The surface this nanobody covers is a stretch of β-strands with exposed aromatic and aliphatic side chains, bordered by an acidic loop. It belongs to a DUF2750 domain-containing protein from the Rhizobium/Agrobacterium group.

Target sequence: MKEESVSKIKQILPATENWYRVLGSKDAPQFERVIFWAIVNDGEGDVVVGVPRENIGVIGAVSEWLSDVAGYIEIEPSQVSWLAEHPEELEQYNLVWGEG

Starting nanobody: QVQLQESGGGLVQAGGSLRLSCTTSGFTSSIGIISWFRQAPGEEREFVGAIVTPSGLTDYADSVKGRFTISRDNAKNTFYLQMNSLKTEDTAVYYCAALLNLQTYFNRASGVDYWGQGTQVTVSS

In silico complex, binder last:
Amino acid sequence: MKEESVSKIKQILPATENWYRVLGSKDAPQFERVIFWAIVNDGEGDVVVGVPRENIGVIGAVSEWLSDVAGYIEIEPSQVSWLAEHPEELEQYNLVWGEG
Amino acid sequence: QVQLQESGGGLVQAGGSLRLSCTTSGFTSSIGIISWFRQAPGEEREFVGAIVTPSGLTDYADSVKGRFTISRDNAKNTFYLQMNSLKTEDTAVYYCAALLNLQTYFNRASGVDYWGQGTQVTVSS
Repeated sequence: MKEESVSKIKQILPATENWYRVLGSKDAPQFERVIFWAIVNDGEGDVVVGVPRENIGVIGAVSEWLSDVAGYIEIEPSQVSWLAEHPEELEQYNLVWGEG
Repeated sequence: QVQLQESGGGLVQAGGSLRLSCTTSGFTSSIGIISWFRQAPGEEREFVGAIVTPSGLTDYADSVKGRFTISRDNAKNTFYLQMNSLKTEDTAVYYCAALLNLQTYFNRASGVDYWGQGTQVTVSS
């Protein structure tokens, strides 16, 4: 329920570099380009949230921004398809998959 | 070898200013957040402020907001904490901290991946 996890956006700015949030699973990663960066207080503390185009219609629903995200990586757009086909190469990044 | 090295601490009179530096080296992946914490004797480490490297967004503890500013020198992998209008309660060891993963609570010490060794700041009345 969004009411129980309502969070407050403290700051938000447009992203200017090629960052992607990584979702899905270790064997089938999904990549969403970050278009805004936000600092959000979720009642437990302050966190950084990368907002992708896919979440624009739900700005303010911070729990959905944090759910199932393995992490954020800076890569060129041309690398996205290759990394999707070679997920073992993601081991060089500090990603935390939700299966643990 | 991953290292964070603070410098610029010292003795300063109340009302004065001081700039701390944090030089990063040996990191093979991008640092997501650089935070500053401080610790007075007998106290736990207290969040001071942070800079989110992808965006340049900064955040500060209420006790220092408006007086302290964090900035970055991309050419040298150096981050600064500019401390103005210093008060005696600002006396502490100041630590630079690196968080590699953006998905963590950056205003908590438990979220820190790497710590510097600290630099003493002493504010005299």

All structures and binding effects here come from computation, not measurement. Numbering runs sequentially along each chain and follows no antibody scheme. Each trial mutates the running best, at first the starting nanobody. Mutated residues are always the binder's, and the residues they touch are the target's.

Problem. Gly32 in CDR1 has no lasting contact with the target. What follows from mutating Gly32 to Lys?

Solution. The mutation is predicted to improve binding and is carried forward. Lys32 rests against target Trp19, probably because its long hydrocarbon stem reaches a ring that glycine cannot.

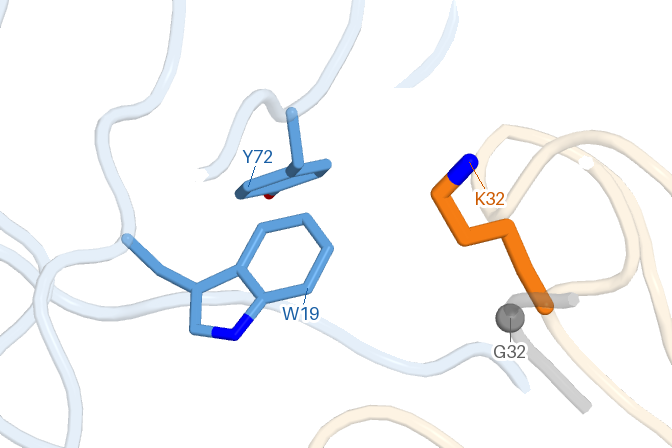
Gly32 to Lys beside target Trp19 and Tyr72, with the old residue gray, the new one orange and target residues blue. Only one of the repeated predictions is pictured each time, with dashes for its possible hydrogen bonds; only those that persist from model to model count as bonds in the text.

Problem. In CDR3, Gln103 hydrogen-bonds to the backbone of target Val69 and Ala70. Tyr105 hydrogen-bonds to Asp42 and lies along Glu44, Gly45 and Val47. How do Gln103 to Trp and Tyr105 to Arg fare together?

Solution. The pair scores far below the running best. The binder cannot be placed reliably, so no contacts explain the loss.

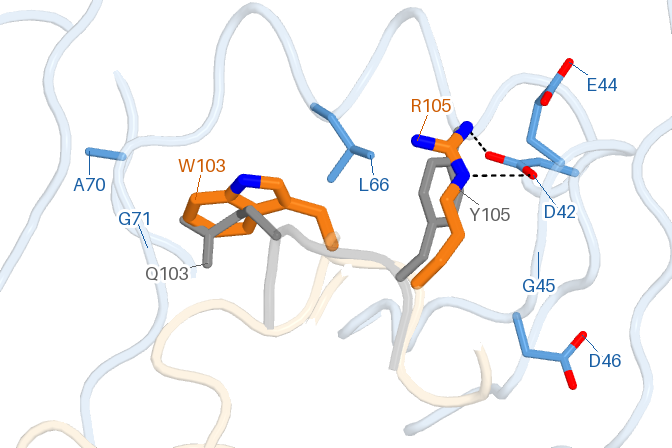
Gln103 to Trp and Tyr105 to Arg, with target Asp42, Glu44, Leu66 and Ala70.

Problem. Suppose the only mutation is Gln103 to Phe, at the residue bonded to the Val69 and Ala70 backbone. Which side chain does better?

Solution. Phenylalanine comes out behind in the prediction. It contacts target Leu66 and the stretch from Val69 to Tyr72, but makes no hydrogen bonds. A bulky ring may fit poorly against this polar backbone.

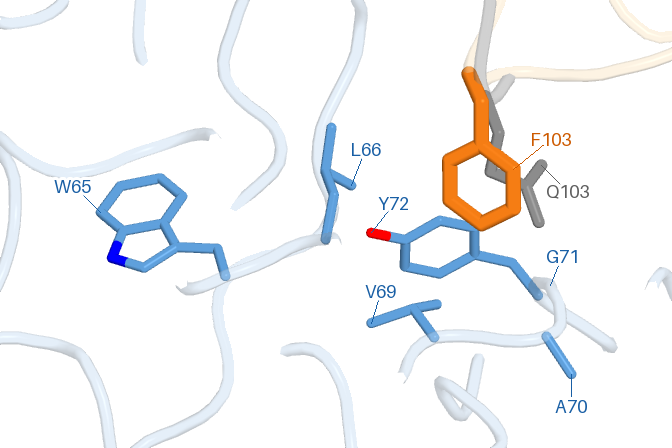
Gln103 to Phe among target Leu66, Val69, Ala70 and Tyr72.

Problem. In CDR2, Pro54 touches target Trp19 and Trp37, while Leu57 touches Gln11, Leu13 and Trp37 through Ile39. In CDR3, Phe106 covers Ile39 and Asp46 through Val48, and Asn107 hydrogen-bonds to Asp46. What of Pro54 to Glu, Leu57 to Asp, Phe106 to Leu and Asn107 to Thr?

Solution. This design underperforms badly in silico and yields no trustworthy arrangement of the complex. Placing carboxylates on a hydrophobic patch is a plausible cause, though no mutation is isolated.

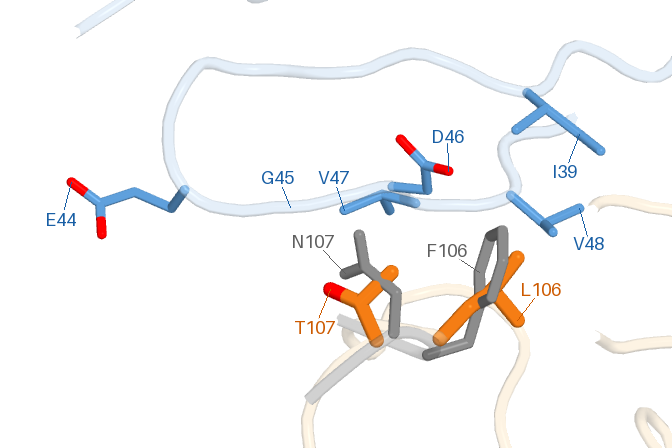
Phe106 to Leu and Asn107 to Thr, with target Ile39, Asp46, Val47 and Val48.

Problem. Lys32 leans on target Trp19, and Leu100 in CDR3 only grazes Asn94. Where do Lys32 to Gly and Leu100 to Phe leave the design?

Solution. It scores below the running best. The Trp19 contact at position 32 disappears, and Phe100 still only grazes Asn94. Given the first trial, losing the lysine is the likelier cause.

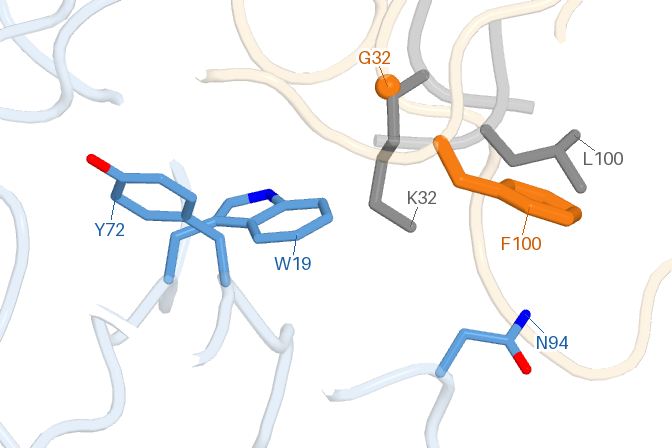
Lys32 to Gly and Leu100 to Phe, with target Trp19, Tyr72 and Asn94.

Problem. Phe106 sits on target Ile39, Asp46, Val47 and Val48, and its backbone hydrogen-bonds to that of Asp46. What does Phe106 to Glu do?

Solution. It is predicted to impair binding severely. Glu106 keeps only a faint contact with Asp46, and binder Lys65 ends up near the like-charged target Lys10. The glutamate probably both gives up hydrophobic burial and is repelled by the acidic loop.

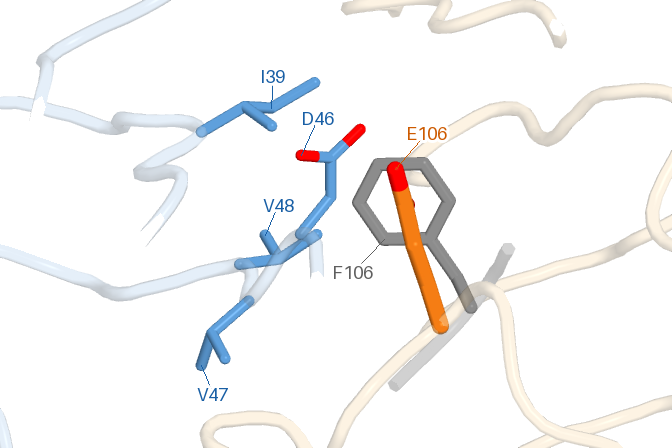
Phe106 to Glu against target Ile39, Asp46, Val47 and Val48.

Problem. Tyr105 lies along the acidic loop, hydrogen-bonded to target Asp42. Tyr105 to Phe removes just the hydroxyl. Does it matter?

Solution. Yes, the mutant comes out behind in the prediction. The ring still meets Asp42, Glu44, Gly45 and Val47, which points to the missing hydrogen bond as the cost.

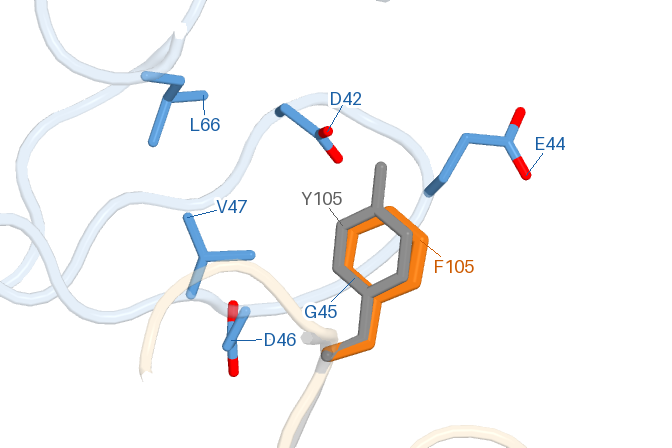
Tyr105 to Phe beside target Asp42, Glu44, Gly45 and Val47.

Problem. Ser55 in CDR2 touches target Trp37, and Asn101 in CDR3 brushes Asn94 and Val96. What comes of Ser55 to Ile with Asn101 to Arg?

Solution. The pair outperforms the running best in silico and replaces it. Ile55 stays on Trp37, and Arg101 settles against Val96, although some contacts lapse, including that of binder Lys32 with Trp19. Either arginine's reach or isoleucine's nonpolar surface could be responsible.

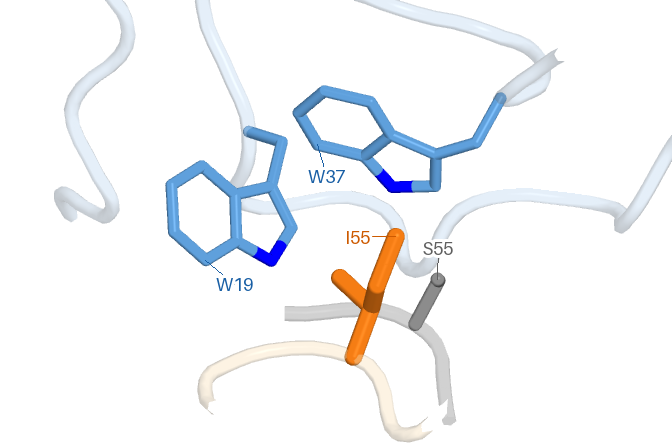
Ser55 to Ile near target Trp19 and Trp37.

Problem. Ile55 touches target Trp37, and Leu57 now touches Leu13 and Ile39. In CDR3, Thr104 skims Asp46, Val47 and Leu66, while Asn107 meets Gly45 and hydrogen-bonds to Asp46. How do Ile55 to Ser, Leu57 to Met, Thr104 to Val and Asn107 to Arg fare?

Solution. Together they are predicted to boost binding, and all are kept. Ser55 still touches Trp37, Met57 spans Leu13, Trp37, Ala38 and Ile39, and Val104 remains peripheral. Arg107 forms a salt bridge with Asp46 but lies near target Lys10, which loses its bridge to binder Asp59. Binder Lys32 regains Trp19 and adds Tyr72. Broader packing and the new charge pair may both contribute.

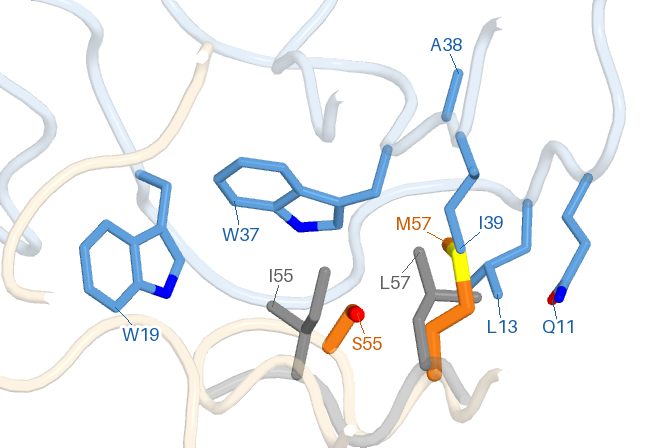
Leu57 to Met and Ile55 to Ser, with target Leu13, Trp37, Ala38 and Ile39.

Problem. In this running best, Gln103 pairs backbone to backbone with target Val48, hydrogen-bonds to Ser67 and Tyr72, and touches Val49, Leu66 and Val69. What does Gln103 to Trp do here?

Solution. It is predicted to diminish binding. Trp103 keeps the backbone pairing and meets Val47, Val49, Val62 and Leu66, but loses the side-chain hydrogen bonds. As with phenylalanine, the ring may be too bulky to sit comfortably.

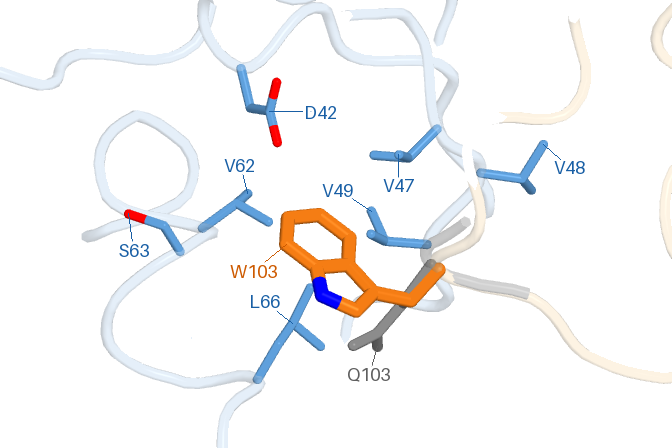
Gln103 to Trp among target Val47, Val49, Val62 and Leu66.

Problem. Lys32 lies against target Trp19 and Tyr72. How does Lys32 to Phe compare?

Solution. The two are about level in the prediction, and lysine stays. Phe32 touches the same rings, suggesting that this position contributes through nonpolar contact more than through charge.

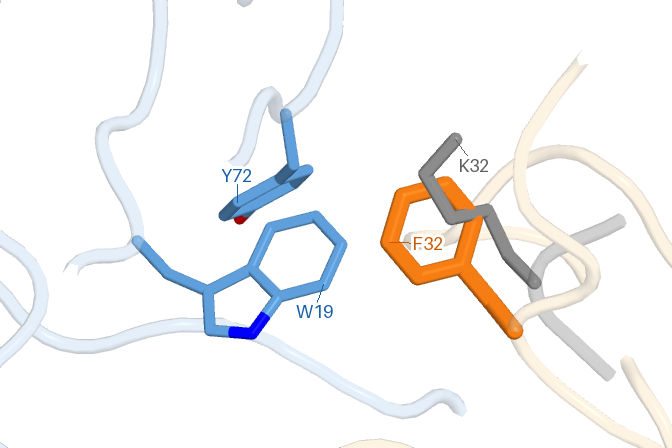
Lys32 to Phe beside target Trp19 and Tyr72.

Problem. Ser30 in CDR1 grazes target Asn94, Lys32 touches Trp19 and Tyr72, and Met57 covers Leu13 and Trp37 through Ile39. Leu102 in CDR3 sits among Trp37, Val48 and Tyr72. What follows from Ser30 to Asp, Lys32 to Gln, Met57 to Leu and Leu102 to Ile?

Solution. The combination scores below the running best. Asp30 finds no stable partner, Gln32 trades ring packing for a hydrogen bond to the Tyr72 backbone, and Leu57 exchanges Ile39 for Gln11. Ile102 keeps the same neighbors, but binder Gln103 loses its backbone pairing with Val48. Any of these shifts could be to blame.

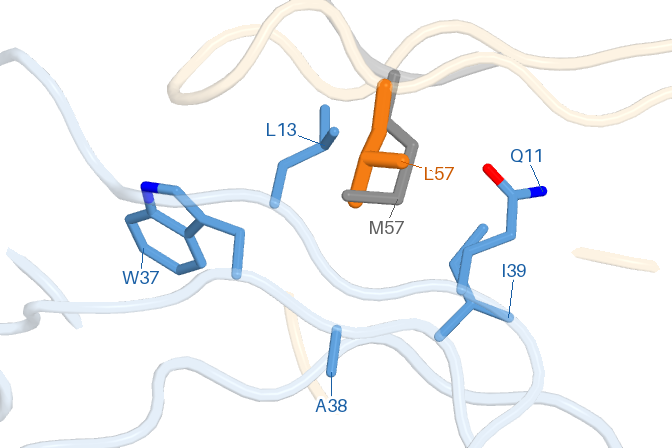
Met57 to Leu, with target Gln11, Leu13, Trp37 and Ile39.

Problem. Leu102 nestles among target Trp37, Val48 and Tyr72, and Tyr105 hydrogen-bonds to Asp42. What about Leu102 to Tyr with Tyr105 to Arg?

Solution. The pair underperforms in silico. Tyr102 keeps the same partners and Arg105 forms a salt bridge with Asp42, while binder Lys32 loses Tyr72. Tyrosine may crowd position 102, or arginine may be a poor substitute for the ring at 105.

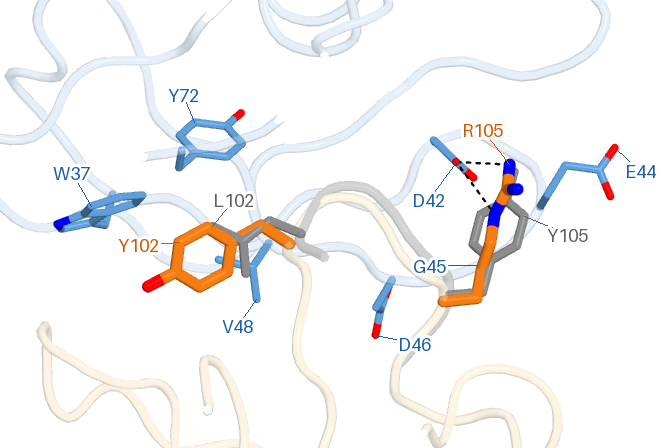
Leu102 to Tyr and Tyr105 to Arg, with target Trp37, Asp42, Val48 and Tyr72.

Problem. Ser29 and Ile34 in CDR1 and Asp113 in CDR3 make no persistent target contact, whereas Gln103 bonds to Val48, Ser67 and Tyr72. How do Ser29 to Gly, Ile34 to Leu, Gln103 to Gly and Asp113 to Asn fare?

Solution. Predicted binding is essentially unchanged, and none is kept. Gly29 brushes Asn94, while Leu34 and Asn113 stay unengaged. Gly103 retains only the backbone bond to Val48, hinting that the glutamine side chain is dispensable, unless the other mutations compensate.

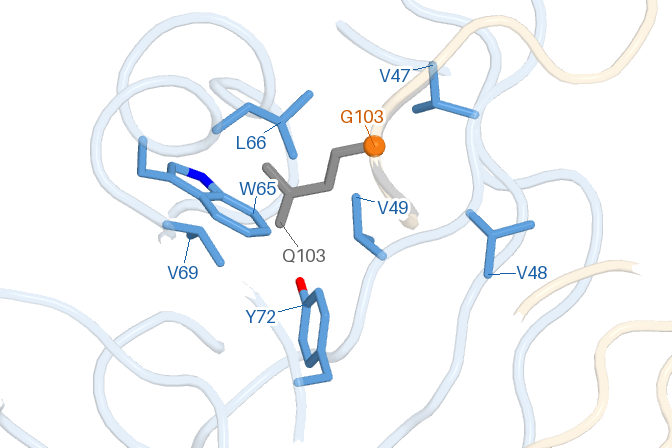
Gln103 to Gly, with target Val48, Val49, Leu66 and Tyr72.

Problem. Ser30 is just within reach of target Asn94, and Leu102 contacts Trp37, Val48 and Tyr72. What happens with Ser30 to Gly and Leu102 to Arg?

Solution. The design comes out far behind in the prediction. Gly30 has no regular partner. Arg102 touches Trp19, Trp37 and Val48 and pairs with the Val48 backbone, while binder Lys32 loses its aromatic contacts. A charge inside this hydrophobic cluster is the likelier cause, though it is not tested alone.

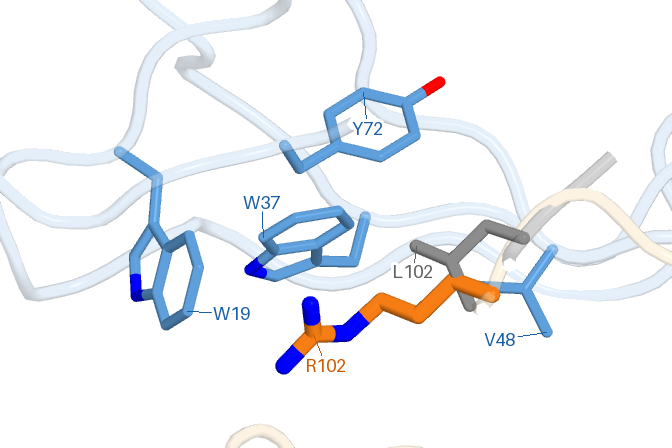
Leu102 to Arg among target Trp19, Trp37, Val48 and Tyr72.

Problem. Ser30 skims target Asn94, Pro54 rests on Trp19 and Trp37, Tyr105 bonds to Asp42, and Arg107 bridges to Asp46. What is the net effect of Ser30 to Tyr, Pro54 to Val, Tyr105 to His and Arg107 to Asn?

Solution. The design scores on a par with the running best, which stays. Tyr30 reaches Asn94 and the Gln92 backbone, Val54 keeps the tryptophans, and His105 preserves the Asp42 hydrogen bond. Asn107 hydrogen-bonds to Asp46, and binder Asp59 regains target Lys10. The replacements may do much the same jobs, or gains and losses may cancel.

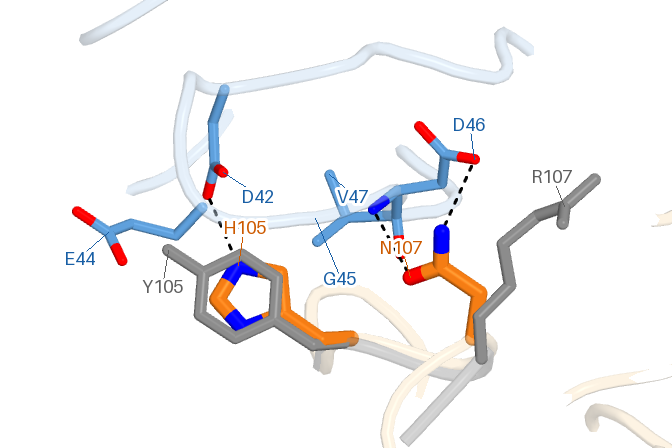
Tyr105 to His and Arg107 to Asn, with target Asp42, Glu44 and Asp46.

Problem. The Gln103 side chain hydrogen-bonds to target Ser67 and Tyr72 and touches Val49, Leu66 and Val69. What does Gln103 to Gly do alone?

Solution. It roughly ties in silico, and glutamine is retained. The backbone bond to Val48 survives, binder Phe106 gains one to Asp46, and binder Leu100 meets Asn94. The side chain seems to add little overall, so the aromatic replacements probably suffer more from bulk than from lost hydrogen bonds.

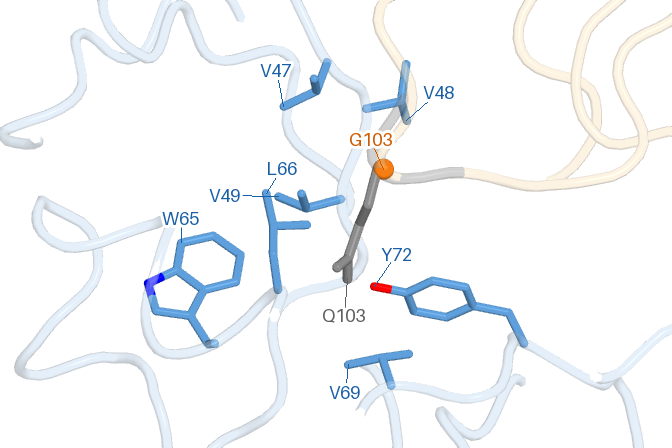
Gln103 to Gly beside target Val48, Leu66, Val69 and Tyr72.

Problem. Ser55 sits against target Trp37. How does the design respond to Ser55 to Tyr?

Solution. The mutation is predicted to impair binding. Tyr55 touches Leu13 as well as Trp37, while binder Lys32 loses Tyr72. The large ring may nudge the neighboring loops, but the contacts offer no clear explanation.

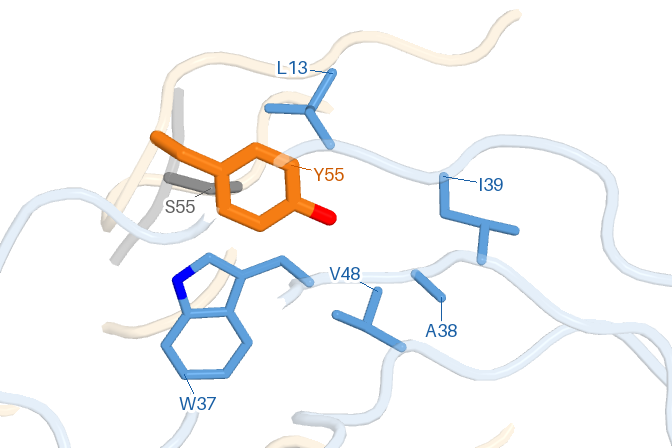
Ser55 to Tyr near target Leu13 and Trp37.

Problem. Pro54 contacts target Trp19 and Trp37, and Tyr105 lines the acidic loop, bonded to Asp42. Where do Pro54 to Tyr and Tyr105 to Ser lead?

Solution. They score far below the running best. Tyr54 keeps only Trp19, while Ser105 loses Asp42 and scarcely reaches Gly45, Asp46 and Val47. Serine is probably too short to deliver its hydroxyl, though Tyr54 may share the blame.

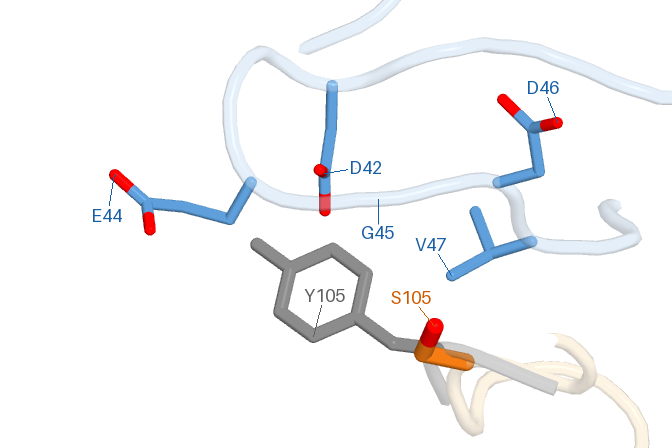
Tyr105 to Ser, with target Asp42, Glu44, Gly45 and Val47.

The best design overall comes from the ninth trial and is far ahead of the start in the prediction. It carries Gly32 to Lys, Leu57 to Met, Asn101 to Arg, Thr104 to Val and Asn107 to Arg, and its interface is modelled with confidence.

Final sequence: QVQLQESGGGLVQAGGSLRLSCTTSGFTSSIKIISWFRQAPGEEREFVGAIVTPSGMTDYADSVKGRFTISRDNAKNTFYLQMNSLKTEDTAVYYCAALLRLQVYFRRASGVDYWGQGTQVTVSS

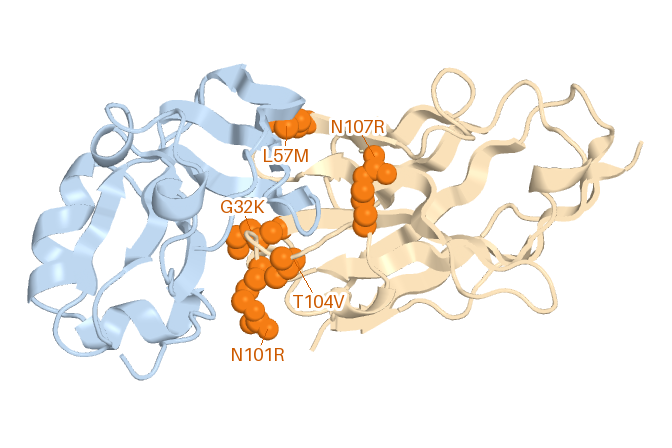
The final complex, with the target pale blue, the binder pale orange and side chains that differ from the start as orange spheres.

What, then, does this target want? The predictions favor a hydrophobic center, with binder Phe106 over target Ile39, Val47 and Val48, and binder Leu102 among Trp37, Val48 and Tyr72. Around it, they favor a side chain at 32 that reaches target Trp19, whether lysine or phenylalanine, and apparently compact nonpolar packing at 54. At 105 they favor a ring that can hydrogen-bond to target Asp42, meaning tyrosine or perhaps histidine. Binder Met57, Arg101, Val104 and Arg107 belong to favored combinations, but their separate worth is unknown.

The predictions disfavor glutamate at 106, large aromatics at 55 and 103, and loss of the hydrogen bond at 105. Combined mutations also warn against charges at 54, 57 and 102. At 103, backbone pairing with target Val48 appears to be enough, so a side chain that touches more of the target does not necessarily improve predicted binding.